# A nanobody against a TIGR03089 family protein, one replacement at a time

The surface covered by this nanobody, on a TIGR03089 family protein from Actinomycetes, centred on the acidic end of a helix and the loop leading out of it. On one side lay a short stretch of strand and a largely nonpolar loop, and on the other a loop containing leucines, an aspartate and prolines. All structures and outcomes here were predicted by computation, and none was measured experimentally.

Target sequence: MSGVGRGTLAGLLDRVADRSAPFVTHYDESTGERTELSATTAANWVAKTANFLVDELDAAPGTRLRLGLPTHWQRVVWLLSAWEVGAAVTDGPADIGVSGPELRADEPVRLAASLLPFGARFPDPPAGFVDLGAELPGQGDHFLALDPPTPDEVALDLGGTTLTHRQLLTTTVPDPRRLVVTPGDVGRDARLVTAAATGGGSLVLVTAADPDRRAAIAVQEQAT

Starting nanobody sequence: QVQLQESGGGLVQPGGSLRLSCAASGFTVSEAKMSWVRQAPGEGREWVSGIFRIGSLIDYADSVKGRFTIARDNVKNTLYLLMDSLKSDDTAVYYCAKGLRRDRRRGRVYADSWGQGTQVTVSS

Folding the sequences together gives this model.
Amino acid sequence: MSGVGRGTLAGLLDRVADRSAPFVTHYDESTGERTELSATTAANWVAKTANFLVDELDAAPGTRLRLGLPTHWQRVVWLLSAWEVGAAVTDGPADIGVSGPELRADEPVRLAASLLPFGARFPDPPAGFVDLGAELPGQGDHFLALDPPTPDEVALDLGGTTLTHRQLLTTTVPDPRRLVVTPGDVGRDARLVTAAATGGGSLVLVTAADPDRRAAIAVQEQAT
Amino acid sequence: QVQLQESGGGLVQPGGSLRLSCAASGFTVSEAKMSWVRQAPGEGREWVSGIFRIGSLIDYADSVKGRFTIARDNVKNTLYLLMDSLKSDDTAVYYCAKGLRRDRRRGRVYADSWGQGTQVTVSS
């Protein structure tokens, strides 16, 4: 098991001390949905997604993945899953594109997330895309990397700037707090996920809420 | 029972072409990740090409890209490898594989099922 977790973002959720506590909670106020994943439950989604990436899409270190999801619990899962398999998350040219609910067909492999509750499939599957809600539930919930990333593997390539696994880990301050997170870009969310996982913290994503509702959620969730 | 049976190998001159076939039974080729792997004398098994269950995703080893074509016929339940512009370095036993995973760092391949192999010899 050499190389796994040593200076990489692989296995971040394994480092969380209380794996039964919430890791990511998402209030989508446009739908009224509240979704909460413990570190254990998030790790199960990550394992399914990593197995899908490797077994079905032949992902490996150096694979480029455009993560076209908004701030959402699924973006958190996809960030962690890309890092498990050594894929670089990018906003440029990529091998694999993830998008939803607003779809973009720029990549040879086109994955669509409906962002319906619990990762549900599309009611009317989009032509030319792989419906993630149809594919992910059947994947195994344990992942063992045959070809894990090294610390020098690129983790993010955003806006022409690259960060390796080592660089993201060493330049991100661990954060033990439960943080309220409003919509933002992938790079910001990547740092928050890294900080929370390494610091024993958690994230409360609040989307489509006015400031009064966001403040009420923060009090309810004991978050800052 | 899953069975894979390769055919179409043989002796060919450099620059020549061959078409390999892999007849499958016990499963449907369109519902599995299917691959071609080769093993040259004295060497380990080398991944050549794969066709994935999802969509028409196809990939090739750099050494064969532009020269080899993988395809499947869902009616005949058969996987193909069309090999053009063959070189002496392509001499190997070619295997069909179901459910292949690659360890790229160590150059190893694993699969749920393997065929018996078919010999391709490119004489120089």
């Amino acid at each position: 098991m050499s190389g796994v977790g040593r200076g990489t973002l692989a296995g971040l959720l394994d480092r969380v001390a209380d794996r039964s506590a919430p890791f990511v909670t998402h209030y989508d106020e446009s739908t009224g949905e509240r979704t909460e994943l413990s570190a254990t439950t998030a790790a199960n989604w990550v394992a399914k997604t990593a197995n899908f990436l490797v077994d079905e899409l032949d992902a490996a270190p150096g694979t480029r993945l455009r993560l076209g999801l908004p701030t959402h619990w699924q973006r958190v899962v996809w960030l962690l899953s890309a890092w498990e398999v050594g894929a670089a998350v990018t906003d440029g040219p990529a091998d694999i594109g993830v998008s939803g609910p607003e779809l973009r067909a720029d990549e040879p492999v086109r994955l669509a997330a409906s962002l319906l509750p619990f990762g549900a499939r599309f009611p009317d599957p989009p032509a030319g895309f792989v419906d993630l809600g149809a594919e992910l539930p059947g994947q195994g919930d344990h992942f063992l990397a045959l070809d894990p990333p090294t610390p020098d593997e690129v983790a993010l390539d955003l806006g022409g700037t690259t960060l390796t696994h080592r660089q993201l880990l060493t330049t991100t301050v661990p954060d033990p707090r439960r943080l309220v997170v409003t919509p933002g870009d992938v790079g910001r969310d990547a740092r928050l996920v890294t900080a929370a996982a390494t610091g024993g913290g958690s994230l409360v994503l609040v989307t489509a809420a006015d400031p009064d509702r966001r403040a009420a959620i923060a009090v309810q969730e004991q978050a800052t | 029972q899953v069975q894979l049976q390769e055919s179409g190998g043989g002796l060919v001159q450099p620059g020549g072409s061959l078409r390999l076939s892999c007849a499958a039974s016990g499963f449907t080729v369109s519902e599995a990740k299917m691959s071609w792997v080769r093993q040259a004398p004295g060497e380990g098994r080398e991944w050549v090409s794969g066709i994935f269950r999802i969509g028409s995703l196809i990939d090739y080893a750099d050494s064969v890209k532009g020269r080899f074509t993988i395809a499947r016929d869902n009616v005949k339940n058969t996987l193909y490898l069309l090999m053009d512009s063959l070189k002496s370095d392509d001499t190997a036993v070619y295997y069909c594989a179901k459910g292949l995973r690659r360890d790229r760092r160590r150059g190893r391949v694993y699969a749920d099922s393997w065929g018996q192999g078919t010999q391709v010899t490119v004489s120089s």

In the starting model, the binder's CDR2 loop lay against target E56, L57 and their neighbours, while its arginine-rich CDR3 reached target D55, D58 and the loop around L146. From CDR1, binder K33 hydrogen-bonded to the backbone of target D55. Each step made one replacement in the binder, working from the best design so far.

## 1. D103→N

With D103→N in CDR3, the nanobody scored about level with the starting design, which was retained. The aspartate had rested against target L146, whereas the asparagine hydrogen-bonded to that residue's backbone. An amide can donate a hydrogen bond where a carboxylate cannot, but the new bond brought no clear predicted benefit.

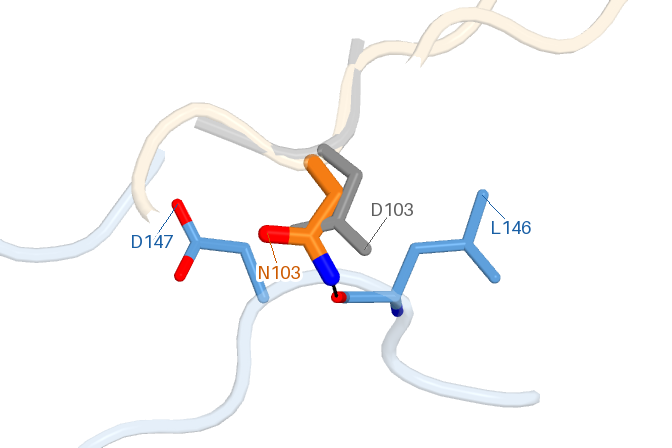
Binder D103→N beside target L146 and D147, with the old side chain in gray, the new one in orange and target residues in blue. Each close-up shows one of several predicted models, with close polar atoms joined by dashes; a bond that most other predictions lack is treated as absent in the text.

## 2. R101→W

R101→W, also in CDR3, was predicted to destabilize the complex greatly and was set aside. The arginine had formed a salt bridge with target D55 and leaned on target L146. The tryptophan variant could not be placed reliably on the target, so its contacts were unknown. A rigid, uncharged ring was plausibly a poor substitute for a flexible, positive side chain.

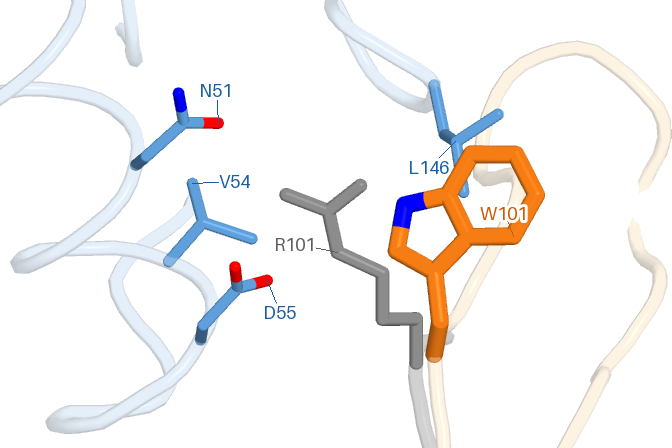
Binder R101→W, laid onto the earlier design's pose, with target N51, V54, D55 and L146.

## 3. R102→L

The neighbouring replacement R102→L scored far below the starting design, so arginine stayed. Binder R102 had paired with the negative charge of target D58, and with leucine the model found no dependable binding arrangement. A purely nonpolar side chain may have been unwelcome beside that carboxylate, although this step alone could not show that a salt bridge was required.

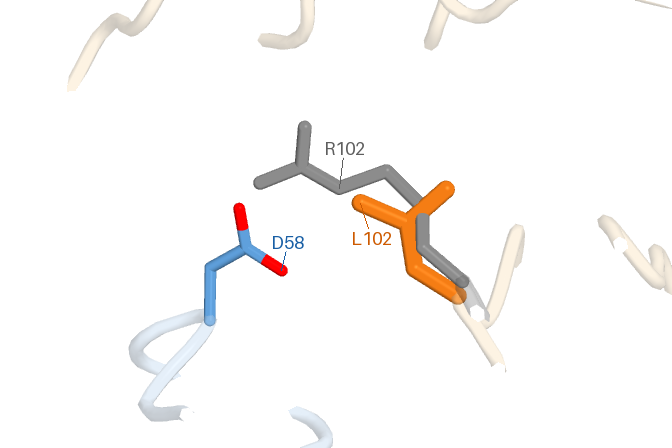
Binder R102→L, superimposed on the earlier design's pose, with target D58.

## 4. G55→F

In CDR2, G55→F was predicted to stabilize the complex substantially, and this variant became the best design so far. Glycine had made no lasting contact, whereas phenylalanine lay against target V109, R110, G128, F129 and V130. Nearby, binder I54 gained a contact with target L57, and binder L57 eased away from target V109. The gain probably came from the broad ring covering a mostly nonpolar patch that glycine had left open.

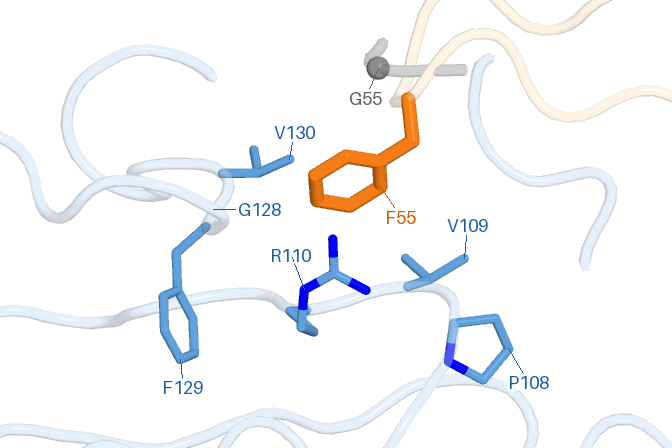
Binder G55→F with target P108, V109, R110, G128, F129 and V130.

## 5. F55→E

F55→E scored far below the best design so far and was dropped. Glutamate kept none of the ring's contacts, and binder F52 and I54 both lost their packing against target L57. Binder L57 returned to target V109, while binder D59 came near the like-charged target D58. Burying a carboxylate is costly, which likely made glutamate a poor match for the patch.

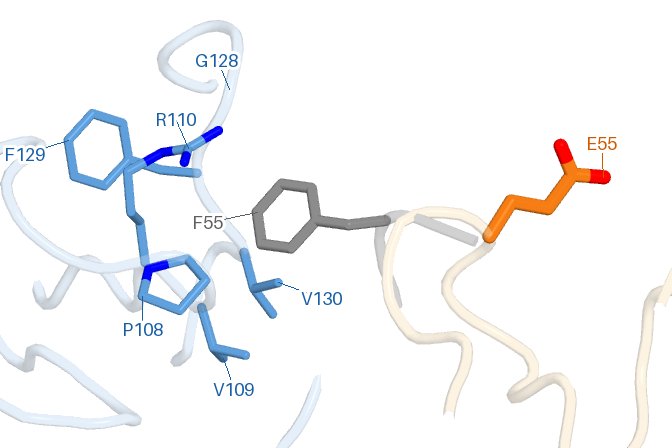
Binder F55→E with target P108, V109, R110, G128, F129 and V130.

## 6. F55→V

A large predicted destabilization followed F55→V, and phenylalanine was kept. Valine had no persistent contact with the patch that the ring had covered, and binder I54 again parted from target L57. Nonpolar character alone seemed insufficient, presumably because valine was too short to reach the surface.

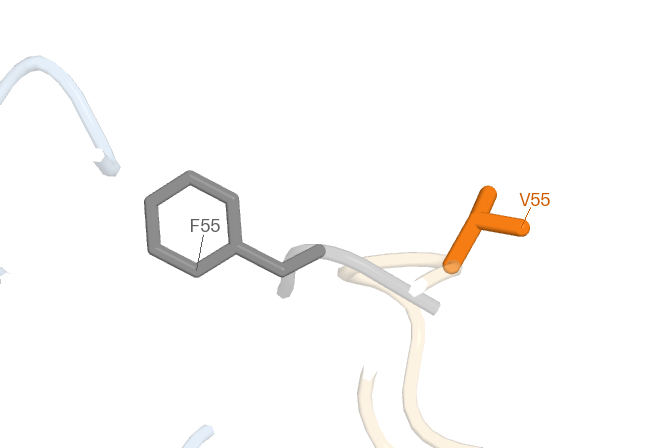
Binder F55→V, with the old binder laid onto the new pose.

## 7. L57→D

The CDR2 replacement L57→D scored below the best design so far and was not carried forward. The leucine had only grazed target P108 and V109, and the aspartate found no steady partner. In CDR3, binder R104 also lost its contact with target A60. Even a light nonpolar contact may have been useful, or the added negative charge may have been unfavourable near an acidic surface.

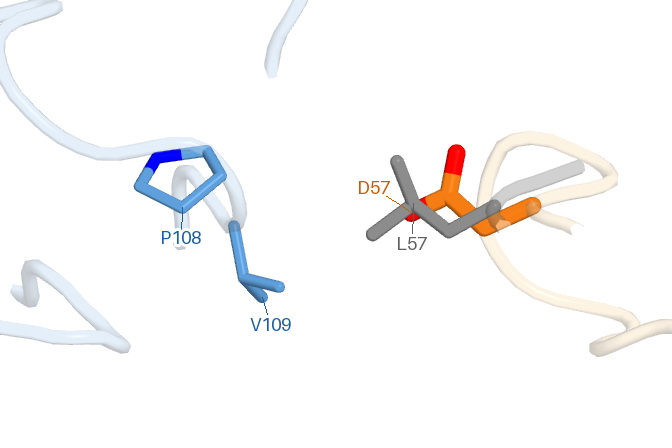
Binder L57→D with target P108 and V109.

## 8. F55→S

F55→S was predicted to destabilize the complex severely, leaving the best design so far unchanged. The small, polar serine held none of phenylalanine's contacts with the target strand and loop. Binder L57 settled back against target V109, as in the glycine and glutamate versions, but apparently could not make up for the missing ring.

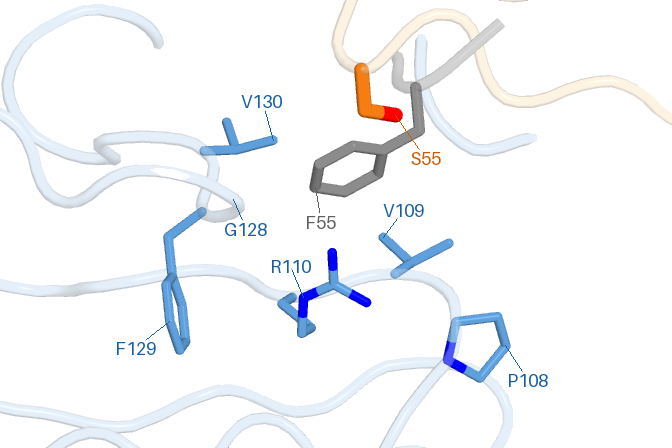
Binder F55→S with target P108, V109, R110, G128, F129 and V130.

## 9. R102→H

R102→H scored roughly on a par with the best design so far, and arginine remained. The salt bridge to target D58 gave way to glancing contacts with target D58, L146 and D147, so that bridge appeared dispensable here. Histidine's polarity may explain why it was tolerated when leucine was not. However, leucine had been tested before binder F55 was present, so the comparison was not a clean one.

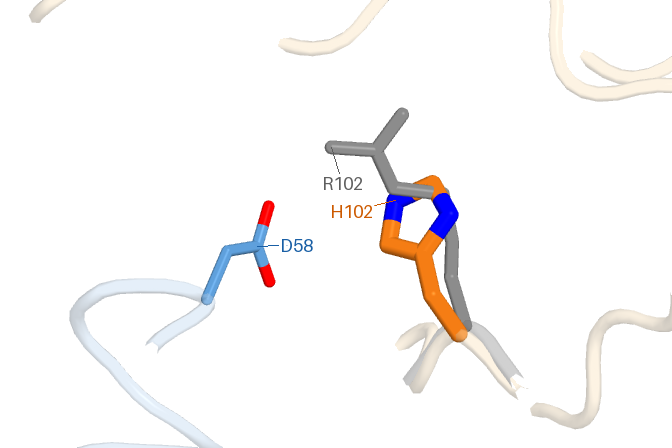
Binder R102→H with target D58.

## 10. R101→G

With R101→G, the variant scored far below the best design so far and was discarded. In this background the arginine's steady contact was with target L146, and glycine made none. Losing that packing, removing positive charge near an acidic helix and loosening CDR3 could all have contributed. Together with the tryptophan result, this suggested a position that needed more than bulk alone.

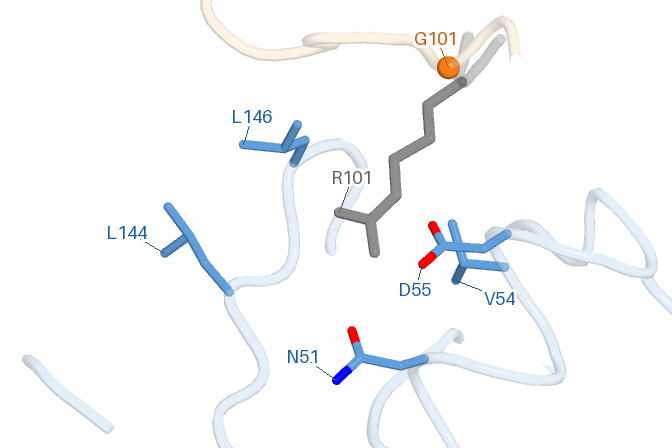
Binder R101→G with target N51, V54, D55, L144 and L146.

## 11. D103→Q

D103→Q was predicted to stabilize the complex and joined F55 in the best design so far. The aspartate had sat close to another negative charge, target D147. Glutamine removed that pairing, hydrogen-bonded to the backbone of target L146 and also packed against that residue. Binder R105 gained a backbone hydrogen bond to target D147.

Asparagine had also removed the charge and bonded to target L146, without a clear gain. Glutamine's extra methylene may have allowed bonding and packing together, though the two amides were tested in different backgrounds.

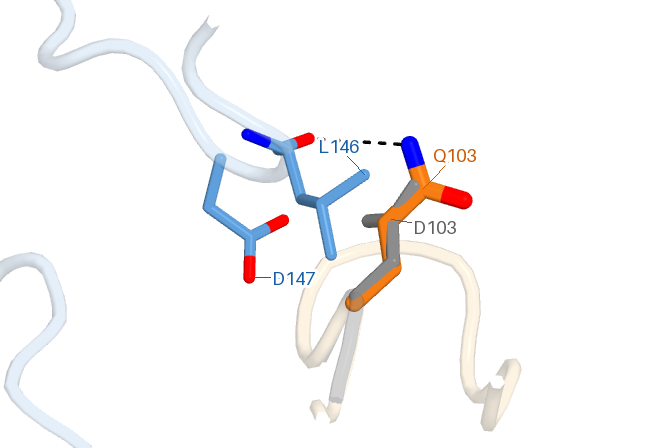
Binder D103→Q with target L146 and D147.

## 12. R53→N

Back in CDR2, R53→N scored far below the best design so far and was rejected. The arginine had formed salt bridges with both target E56 and E135, while the asparagine variant yielded no trustworthy placement. A short, neutral amide probably lacked both the reach and the charge to engage this pair of glutamates.

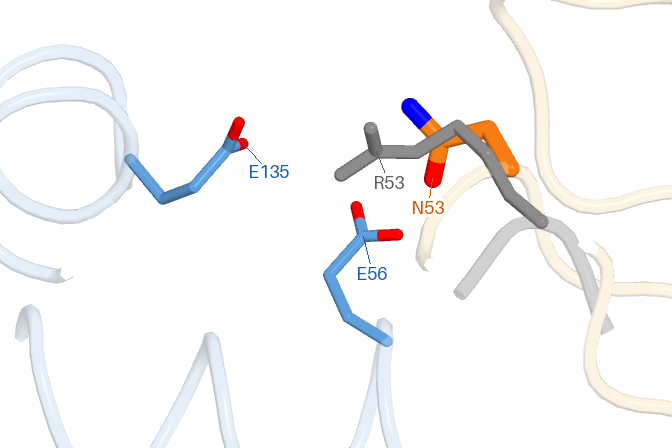
Binder R53→N, laid onto the earlier design's pose, with target E56 and E135.

## 13. F52→N

Predicted stability was essentially unchanged by F52→N in CDR2, and the replacement was not adopted. The binder's ring had lain across target E56, L57 and D58. Asparagine instead hydrogen-bonded to the backbone of target E56 and to target D58. On this partly polar surface, the new bonds seemed to compensate roughly for the lost packing.

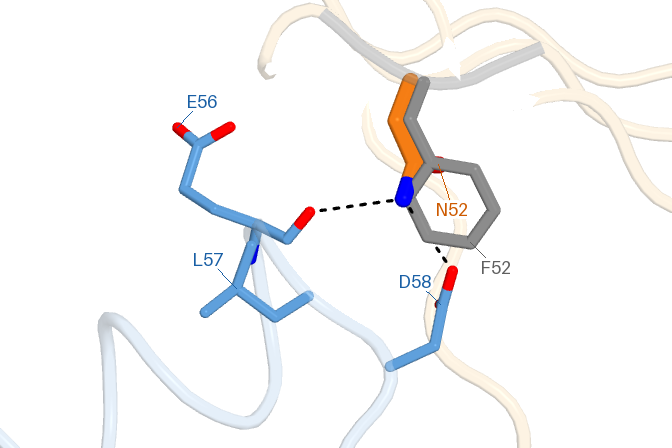
Binder F52→N with target E56, L57 and D58.

## 14. F55→I

F55→I scored far below the best design so far, which kept its phenylalanine. Of the patch beneath the ring, isoleucine reached only target V130, although binder I54 gained a contact with target F52. As with valine, a branched aliphatic side chain appeared unable to match the reach of a flat aromatic ring.

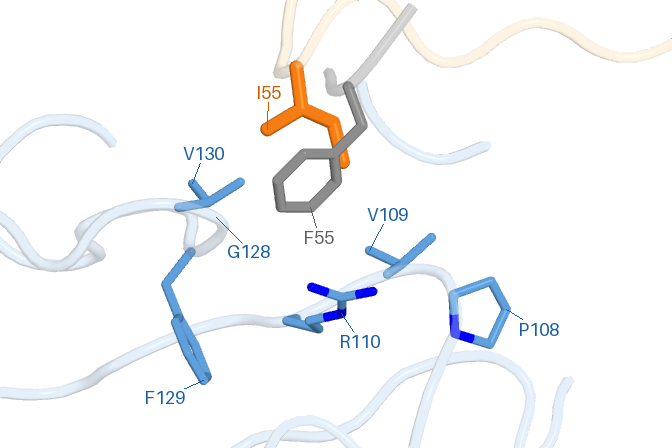
Binder F55→I with target P108, V109, R110, G128, F129 and V130.

## 15. F52→L

F52→L scored above the best design so far and was kept. Leucine packed only against target L57, giving up the ring's contacts with target E56 and D58. Elsewhere, binder K33 gained a hydrogen bond to the backbone of target V54 and a contact with target D58, and binder L57 settled onto target P108. The smaller side chain may have preserved the useful nonpolar contact while letting its neighbours fit more closely.

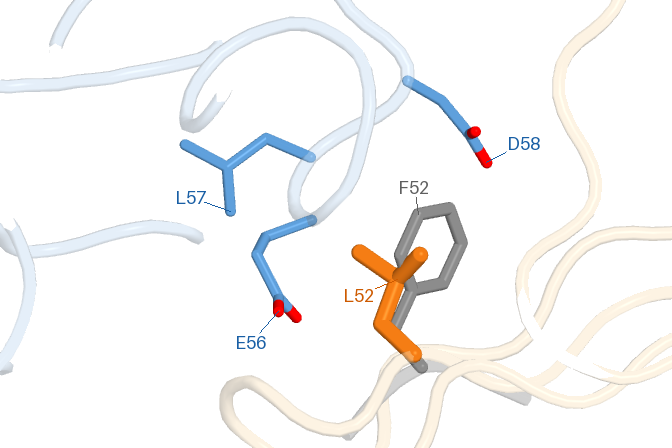
Binder F52→L with target E56, L57 and D58.

## The resulting design and what the target favors

The best design overall carried F52→L/G55→F/D103→Q. It scored far above the starting nanobody, and its interface was predicted with confidence.

Final nanobody sequence: QVQLQESGGGLVQPGGSLRLSCAASGFTVSEAKMSWVRQAPGEGREWVSGILRIFSLIDYADSVKGRFTIARDNVKNTLYLLMDSLKSDDTAVYYCAKGLRRQRRRGRVYADSWGQGTQVTVSS

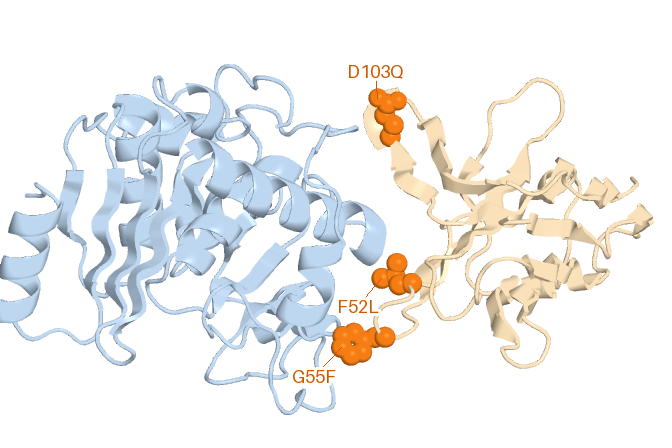
The whole final complex, with the target in pale blue, the binder in pale orange and the side chains that differ from the start as orange spheres.

In CDR2, the predictions favored phenylalanine at binder position 55, covering target V109, R110 and G128 through V130. They favored arginine at 53 for target E56 and E135, and leucines at 52 and 57 for target L57 and P108, respectively. In CDR3, they favored arginine at 101 against target D55 and L146, and glutamine at 103 to bond with and pack against target L146. Position 102 accepted either arginine or histidine. Binder K33, I54, R104, R105 and Y110 also touched the target in the final model, but their importance was untested.

The choices to avoid, by these predictions, were small, acidic or branched aliphatic residues at binder position 55, aspartate at 57, leucine at 102, and loss of the arginine at 53 or 101. Overall, the modelled target preferred an aromatic ring on its nonpolar patch, long positive side chains at its acidic helices, and a neutral hydrogen-bond donor with enough reach for the loop around its L146.